# Designing a minibinder against a t-SNARE coiled-coil protein

A tyrosine, its broad ring tipped with a hydroxyl, stands out on the long helical surface explored here. It belongs to our target, a t-SNARE coiled-coil homology domain-containing protein from Hemiptera, of which the sequence may cover just one domain.

Target sequence: MYGMMDPGRESGLGSDTDNMAELAALLNTEIPDGQNNLKDSYTNLERVADYCEGNYFQAENKRYALEETKNYTTQSLASVAYQINTLAYNFLQLLDLQANQLDEMEAQMNHIQQTVMIHKEKVARREIGVLTANKPPIGSIKSSLRQTQKNPSNT

Starting binder: MPLSREQRKKLKKLIKKLKKKIYRFQSRVNAQIFPSTFAILKVDDDDDDDDDDFFSSLRSILKSLKSLI

The predicted pose of the binder on its target:
């Protein structure tokens, strides 16, 4: 169902849209291409192994056949290693983007919860005496204050 | 549609677990599977036993790689 992603709501763009475009490229293009490239490299290595084994068994000059085998298998193995590391790198980038999305969602939820809690407190304390200013003294003088560092040592 | 706090926490733990598995896999590929294989491939061959070890090692690598894809 990968074609269900909507590529185009550009209205209201911001950095969220850039992250979504990067995420879409990883999910729809870079990782699938990496999977196919890895499969192709594996298939090529398998064909190279089959060819080189058969060629070595029938070769009259076994030394040259084995040297050719080492060259072909080294190249094919390097290609597989490259494709594995490329795929792993792209998947790690995908996971980092998803973790960042979760962090942003948590920050938004924390902000909403704080706003709701402040509203509930205002409703519950709806009478006079909301201590918005320096509360009068609750008591008396600044509790104390400043000076209190202690009982005053007065300060 | 928005995920709950518990669902987000589970997803973040899953992400950390997957990243650790991918790093471990990369480490295995880069440090154990391919360097050992390349060392075997570069050994000069004087005997038939070396030839059997070479192809046997190559088939073992292919088997390991097949399970990855």
């Amino acid at each position: 169902m990968y074609g269900m992603m909507d590529p185009g709501r550009e209205s209201g763009l911001g950095s969220d849209t850039d992250n979504m475009a990067e995420l879409a490229a990883l999910l729809n293009t870079e990782i699938p291409d990496g999977q196919n490239n890895l499969k192709d490299s594996y298939t090529n290595l398998e064909r190279v192994a089959d060819y080189c084994e058969g060629n070595y068994f029938q070769a009259e000059n076994k030394r040259y056949a084995l040297e050719e085998t080492k060259n072909y298998t080294t190249q094919s193995l390097a290609s597989v290693a490259y494709q594995i590391n490329t795929l792993a790198y792209n998947f790690l980038q995908l996971l980092d983007l998803q973790a960042n999305q979760l962090d942003e969602m948590e920050a938004q939820m924390n902000h909403i919860q704080q706003t709701v809690m402040i509203h509930k407190e205002k409703v519950a304390r709806r009478e006079i005496g909301v201590l918005t200013a320096n509360k009068p003294p609750i008591g008396s003088i600044k509790s104390s204050l400043r000076q209190t560092q202690k009982n005053p040592s007065n300060t | 549609m928005p995920l709950s706090r518990e669902q987000r926490k589970k997803l973040k733990k899953l992400i950390k677990k997957l990243k650790k598995k991918i790093y471990r896999f990369q480490s295995r590929v880069n440090a154990q599977i391919f360097p050992s294989t390349f060392a075997i491939l570069k050994v000069d061959d004087d005997d038939d036993d070396d030839d059997d070890d070479f192809f046997s090692s190559l088939r073992s690598i292919l088997k390991s790689l097949k399970s990855l894809i």

The 69-residue binder lays two helices, joined by an acidic loop, along the target. All structures and binding effects below come from computation, not from experiments. Every mutation is in the binder, and each mutant is made from and compared with the reference, the best design so far.

## 1. K12M, K19E and F25Y

What happens when the first helix takes K12M, K19E and F25Y? The mutant is predicted to destabilize the complex and is dropped. In the reference, binder K12 and K19 form salt bridges with target D103 and D96, while binder F25 rests against target I84. Methionine removes one positive charge and glutamate reverses the other, which plausibly costs both bridges. The mutant cannot be placed reliably, so its own contacts are unknown.

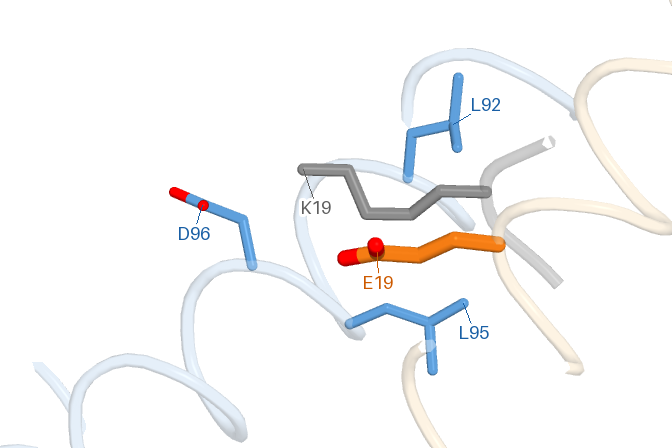
K19E beside target L92, L95 and D96, with the old side chain gray, the new one orange and target residues blue. The close-ups each come from a single predicted structure, whose polar contacts are dashed; the description keeps to bonds found in a majority of the models.

## 2. L41R, D51E and L62G

How does the binder fare with L41R, D51E and L62G? Together they are predicted to destabilize the complex greatly, and they are discarded. Binder L62 normally nestles against target Y42, L45 and E46, binder D51 hydrogen-bonds to target Y56, and binder L41 only grazes the surface. Glycine would strip away the leucine's contacts and loosen the helix, making L62G a reasonable suspect, though the mutant has no dependable pose to confirm this.

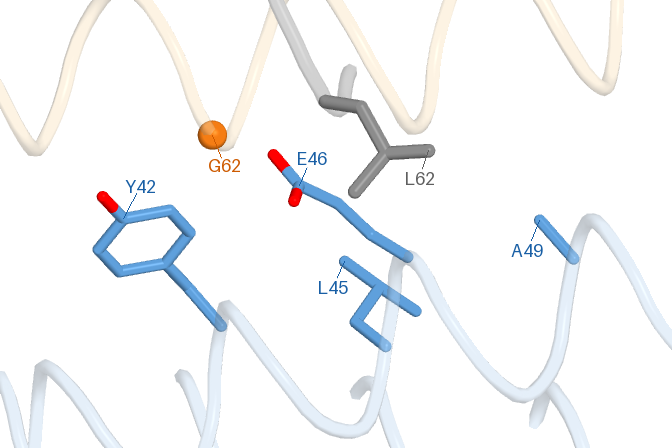
L62G with target Y42, L45, E46 and A49.

## 3. K42S

Does K42S make a difference? Predicted stability is essentially unchanged, so the lysine stays. Neither residue keeps a lasting contact with the target, which probably explains why size and charge matter little here.

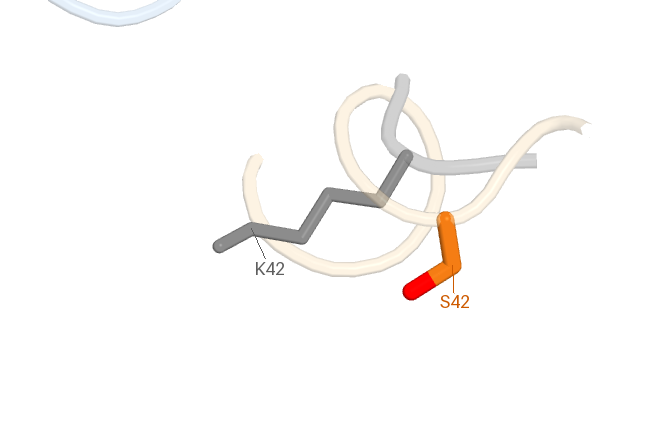
K42S, with no target residue near enough to draw.

## 4. F55M, L58P and K66P

What do F55M, L58P and K66P do to the second helix? A large destabilization of the complex is predicted, and the reference stands. There, binder F55 lies among target C52, E53, Y56 and T69, binder L58 meets target A49 and T73, and binder K66 leans on target Y42. Proline cannot donate a backbone hydrogen bond, so two of them may disrupt the helix that presents these side chains. The mutant's placement is too uncertain to check.

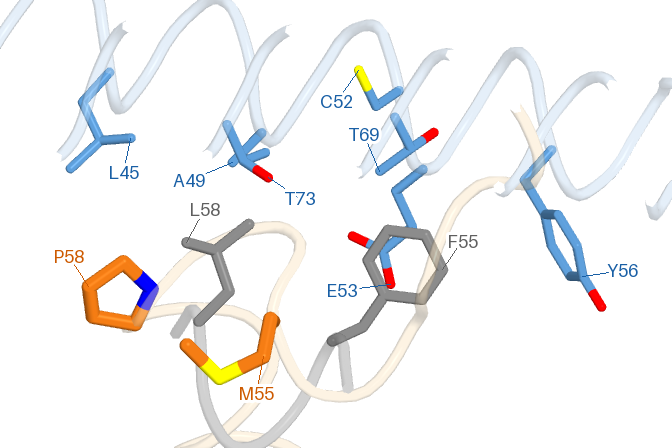
F55M and L58P, overlaid on the earlier pose, with target A49, C52, E53, Y56, T69 and T73.

## 5. S36A

What follows from removing a hydroxyl with S36A? The mutation is predicted to stabilize the complex and enters the reference. The serine has no consistent partner, and the alanine just brushes target L77. Elsewhere, binder I40 replaces binder F54 against target K70, and the backbone of binder L62 gains a hydrogen bond to target Y42. Alanine favors helices and suits a nonpolar neighbor, either of which may help.

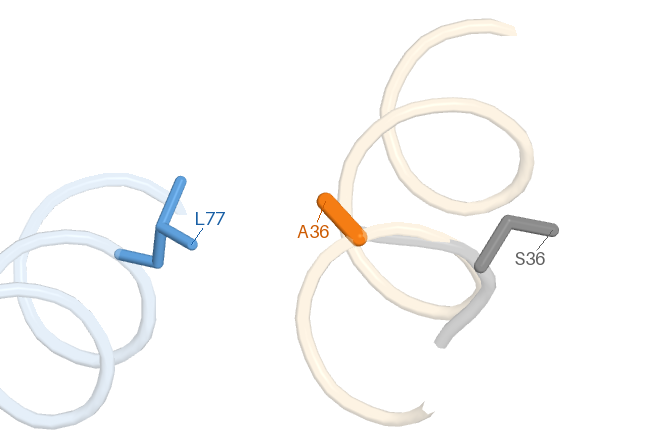
S36A near target L77, with the old binder overlaid on the new pose.

## 6. L11Q and I22V

Where do L11Q and I22V take the design? They are predicted to stabilize the complex, and both carry forward. Binder Q11 touches target L102 as the leucine does, and the smaller binder V22 keeps the isoleucine's partners, target A88, F91 and L92. With the same partners throughout, the contacts do not explain the gain.

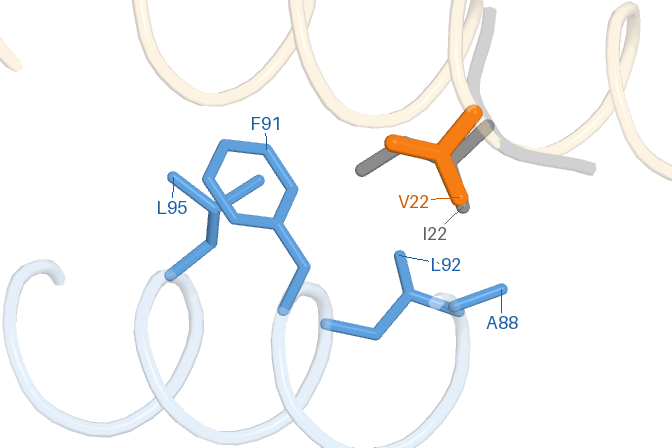
I22V among target A88, F91, L92 and L95.

## 7. L18K and D52R

What comes of adding positive charge through L18K and D52R? The prediction is a more stable complex, so this mutant becomes the reference. Binder K18 still lies against target L95, presumably using its hydrocarbon stem. Binder R52 settles against target F57, which the aspartate hardly reaches. Arginine's length and flat charged tip suit an aromatic ring, although either mutation could supply the benefit.

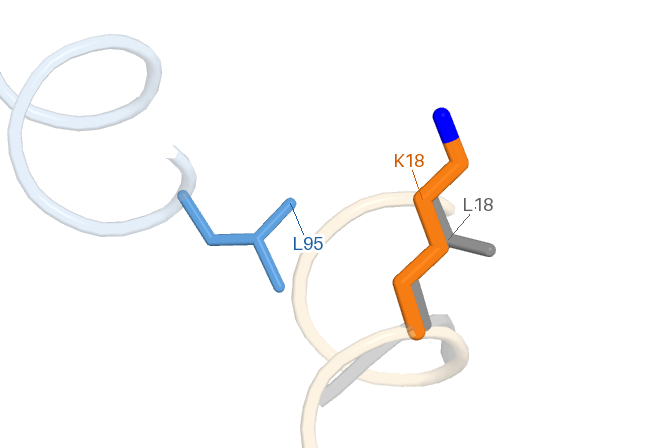
L18K next to target L95.

## 8. I15L and R59K

Do the conservative swaps I15L and R59K matter? The complex is predicted to be about as stable as before, and neither is adopted. Binder L15 retains target Q98 and A99 but loses L95. Binder K59 preserves the salt bridges to target D50 and E53 while leaving A49. Farther along, binder K66 gains a bridge to target E46 and binder L62 loses some packing, so the changes may cancel.

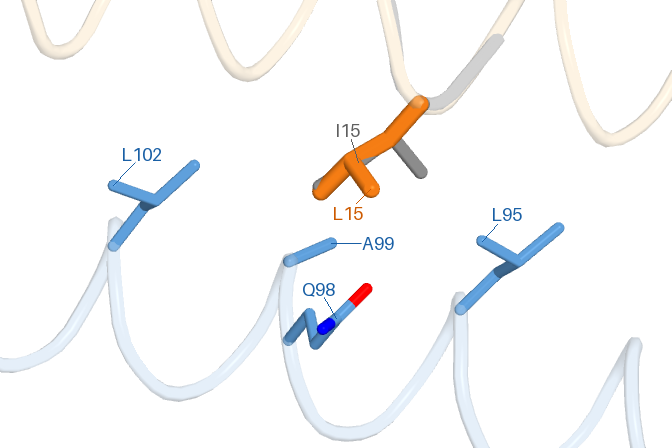
I15L with target L95, Q98, A99 and L102.

## 9. K12E and I40N

How does the interface respond to K12E and I40N? The pair is predicted to destabilize the complex and is set aside. Binder E12 puts a negative charge near target D103, where lysine forms a salt bridge. Binder N40 scarcely meets target K70, whereas isoleucine rests on both K70 and T73. Other contacts shift too, but repulsion and lost packing are both plausible causes.

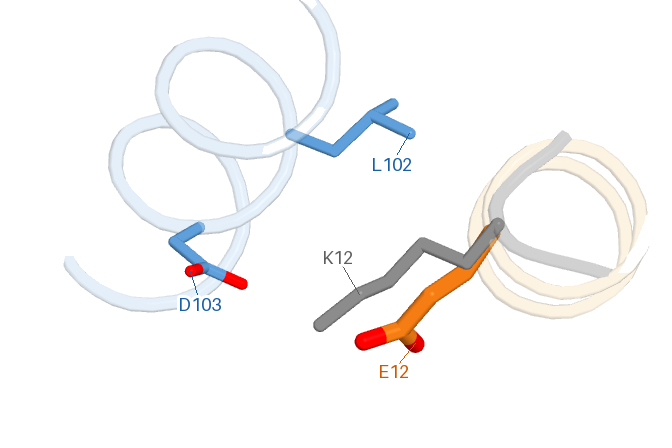
K12E beside target L102 and D103.

## 10. K19N

What does K19N do by itself? It is predicted to destabilize the complex sharply, so the lysine remains. Binder K19 stretches across target L92 and L95 to pair with D96, while the short, neutral asparagine keeps only L95. A new contact between binder R8 and target M109 does not compensate. This position appears to need enough reach to cover the leucines and engage the acid.

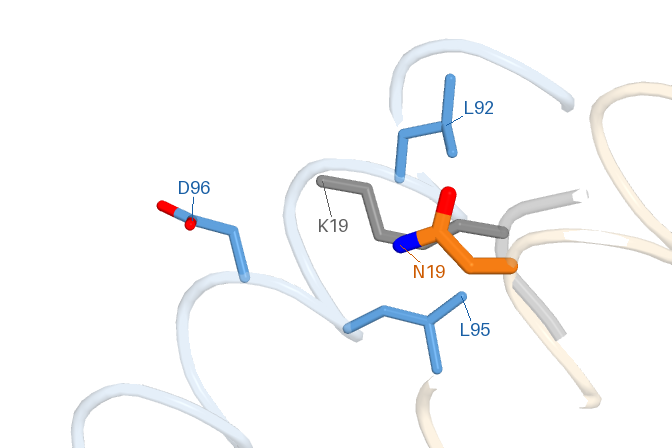
K19N with target L92, L95 and D96.

## 11. Q26E, D51M and R59K

What is the combined effect of Q26E, D51M and R59K? They are predicted to stabilize the complex substantially, and all three join the reference. Binder M51 gives up the aspartate's hydrogen bond to target Y56 but fits against Y56, L66 and T69, a pocket that seems suited to a flexible nonpolar chain. Binder E26 loosens its contact with target A88, and binder K59 retains only the bridge to target E53. Binder I33 also gains target L77 and V80, while binder F25 leaves target I84. D51M is an appealing explanation, but it is never tested alone.

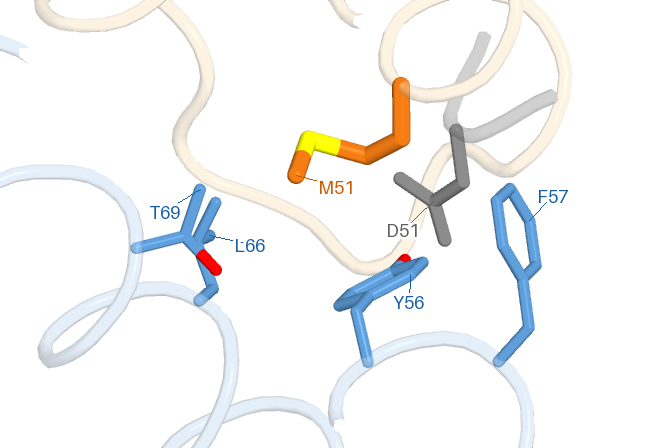
D51M among target Y56, F57, L66 and T69.

## 12. F55I, L58R and K66N

How do F55I, L58R and K66N affect the second helix? This mutant is predicted to destabilize the complex severely and goes no further. Binder I55 holds target E53 and F57 but loses the phenylalanine's contacts with C52 and T69. Binder R58 hydrogen-bonds to the backbone of target A49 yet abandons T73 and L77, while binder N66 moves closer to target Y42. Losing a broad ring and placing a charge in a leucine's seat probably outweigh the new contacts.

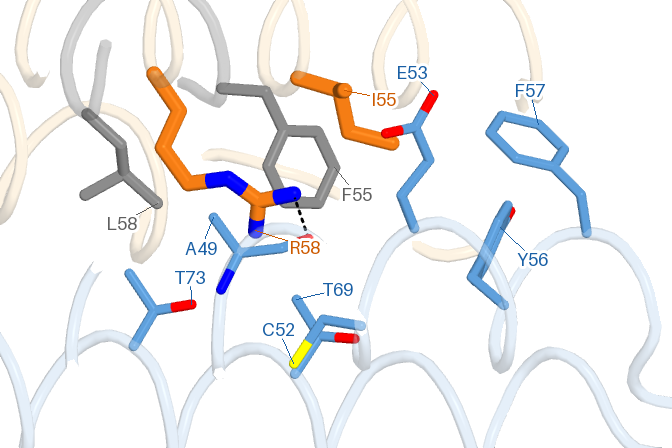
L58R and F55I with target A49, C52, E53, F57, T69 and T73.

## 13. R8I

What changes with R8I? Little changes in predicted stability, and the arginine is retained. Binder I8 keeps the contacts with target L102 and M105 but loses the salt bridge to E106. Binder K12 picks up that acid and binder R5 meets target M109, which may make up the difference.

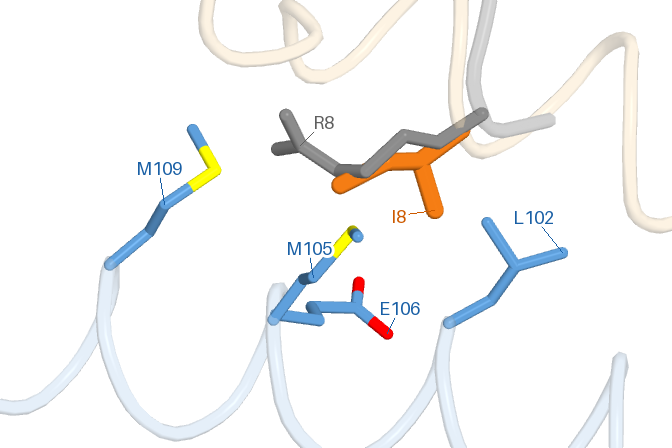
R8I near target L102, M105, E106 and M109.

## 14. K19H and K59R

What about K19H together with K59R? They are predicted neither to stabilize nor to destabilize the complex appreciably, so the reference holds. Binder H19 covers target L92 and L95 and hydrogen-bonds to D96, keeping the partners that asparagine loses. Binder R59 adds target A49 and a bridge to D50. Histidine thus looks like a workable substitute, unless the arginine masks a cost.

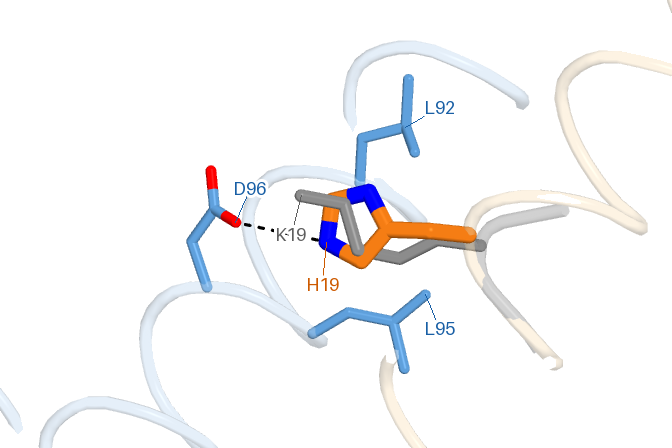
K19H with target L92, L95 and D96.

## 15. R5E and D44E

Does the complex notice R5E and D44E? Its predicted stability hardly moves, and both are left behind. Binder R5 and R8 each lose a salt bridge to target E106, while binder position 44 goes from skimming target R63, L66 and K70 to having no regular partner. These outlying bridges seem to contribute little, perhaps because water competes for them.

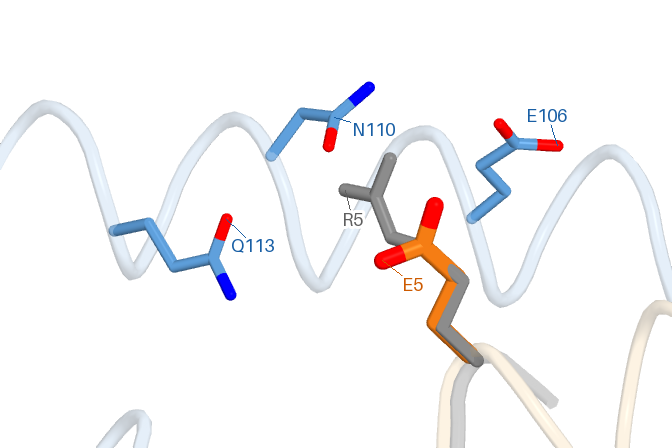
R5E near target E106, N110 and Q113.

## 16. P2L

What does P2L do at the binder's tip? The predicted effect is negligible, and the proline stays. Neither side chain engages the target consistently, so leucine probably has little to bury itself against. A few distant contacts shift without changing the outcome.

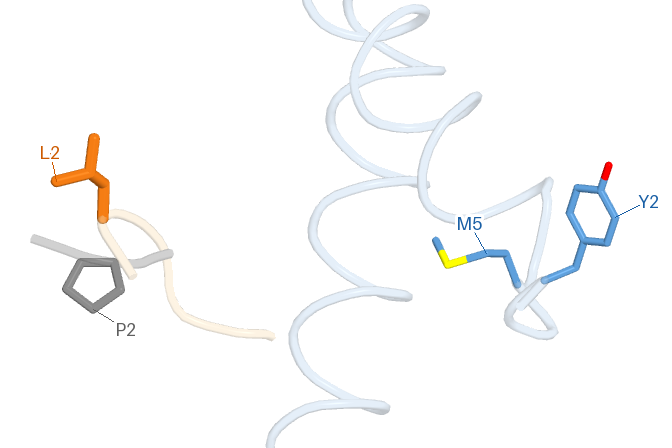
P2L with target Y2 and M5.

## 17. L41I

Does moving a side-chain branch with L41I alter anything? The complex is predicted to remain similarly stable, so the mutation is not kept. Both residues sit against target T74, and binder I41 adds a backbone hydrogen bond to target K70. Either nonpolar shape seems to serve.

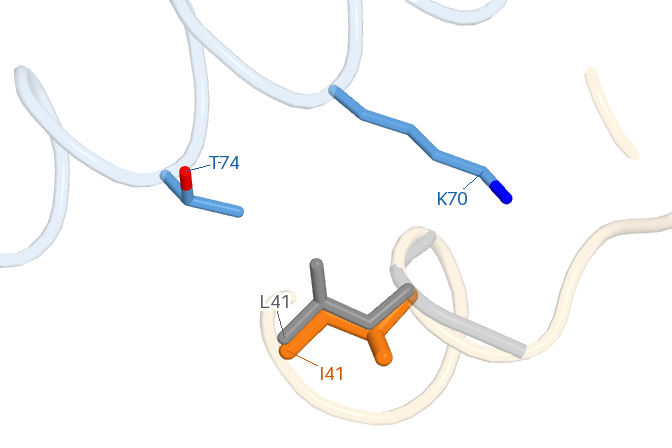
L41I beside target K70 and T74.

## 18. I40L

And what of the opposite swap next door, I40L? No clear change in stability is predicted, and the reference is unaltered. Binder L40 rests on target K70 as isoleucine does. Binder I61 gains target L77, while binder I33 loses target V80 and binder L41 loses target T74, apparently an even trade.

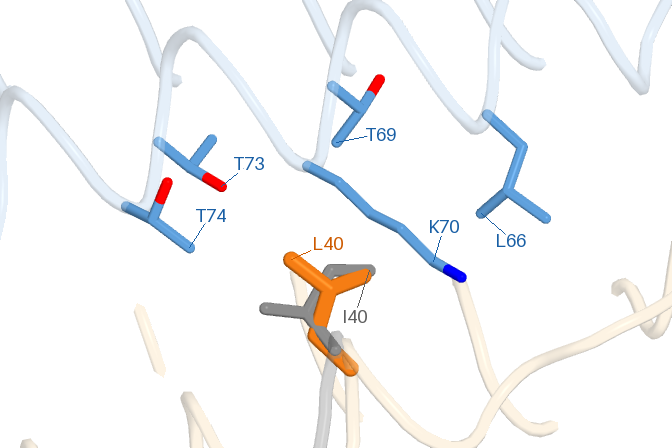
I40L with target L66, T69, K70, T73 and T74.

## What this target wants from a binder

The best design overall is mutant 11, which carries L11Q, L18K, I22V, Q26E, S36A, D51M, D52R and R59K. Its interface is modelled with confidence, and it is predicted to form a far more stable complex than the starting binder.

Final binder: MPLSREQRKKQKKLIKKKKKKVYRFESRVNAQIFPATFAILKVDDDDDDDMRDFFSSLKSILKSLKSLI

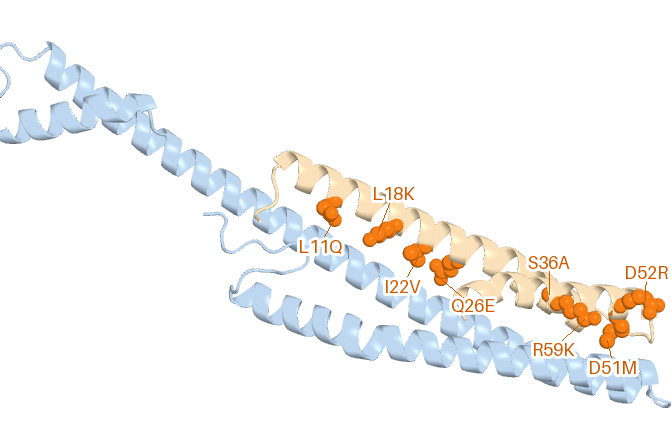
The whole final complex, with the target pale blue, the binder pale orange and side chains that differ from the start as orange spheres.

Along the first helix, the predictions favor nonpolar side chains at binder positions 15, 22, 29 and 33, following the target's stripe from A99 to L77. Binder position 19 has the clearest requirement: a side chain that covers target L92 and L95 and reaches D96, as lysine does and histidine also can. Lysine at binder position 12 complements target D103, and aliphatic residues suit binder positions 40 and 41. Alanine is favored over serine at binder position 36.

On the second helix, the favored pattern is methionine at 51 beside target Y56, arginine at 52 against target F57, phenylalanine at 55, and leucines at 58 and 62, the last against target Y42. Either lysine or arginine at binder position 59 pairs with target E53. These preferences rest on combined mutations and are individually less certain.

The predictions argue against asparagine at binder position 19 and, more tentatively, against acids facing target D96 or D103, proline or glycine in the second helix's contact face, and a charge at binder position 58. Binder positions 2, 5, 8, 42 and 44 tolerate the changes tried, with little predicted gain or loss.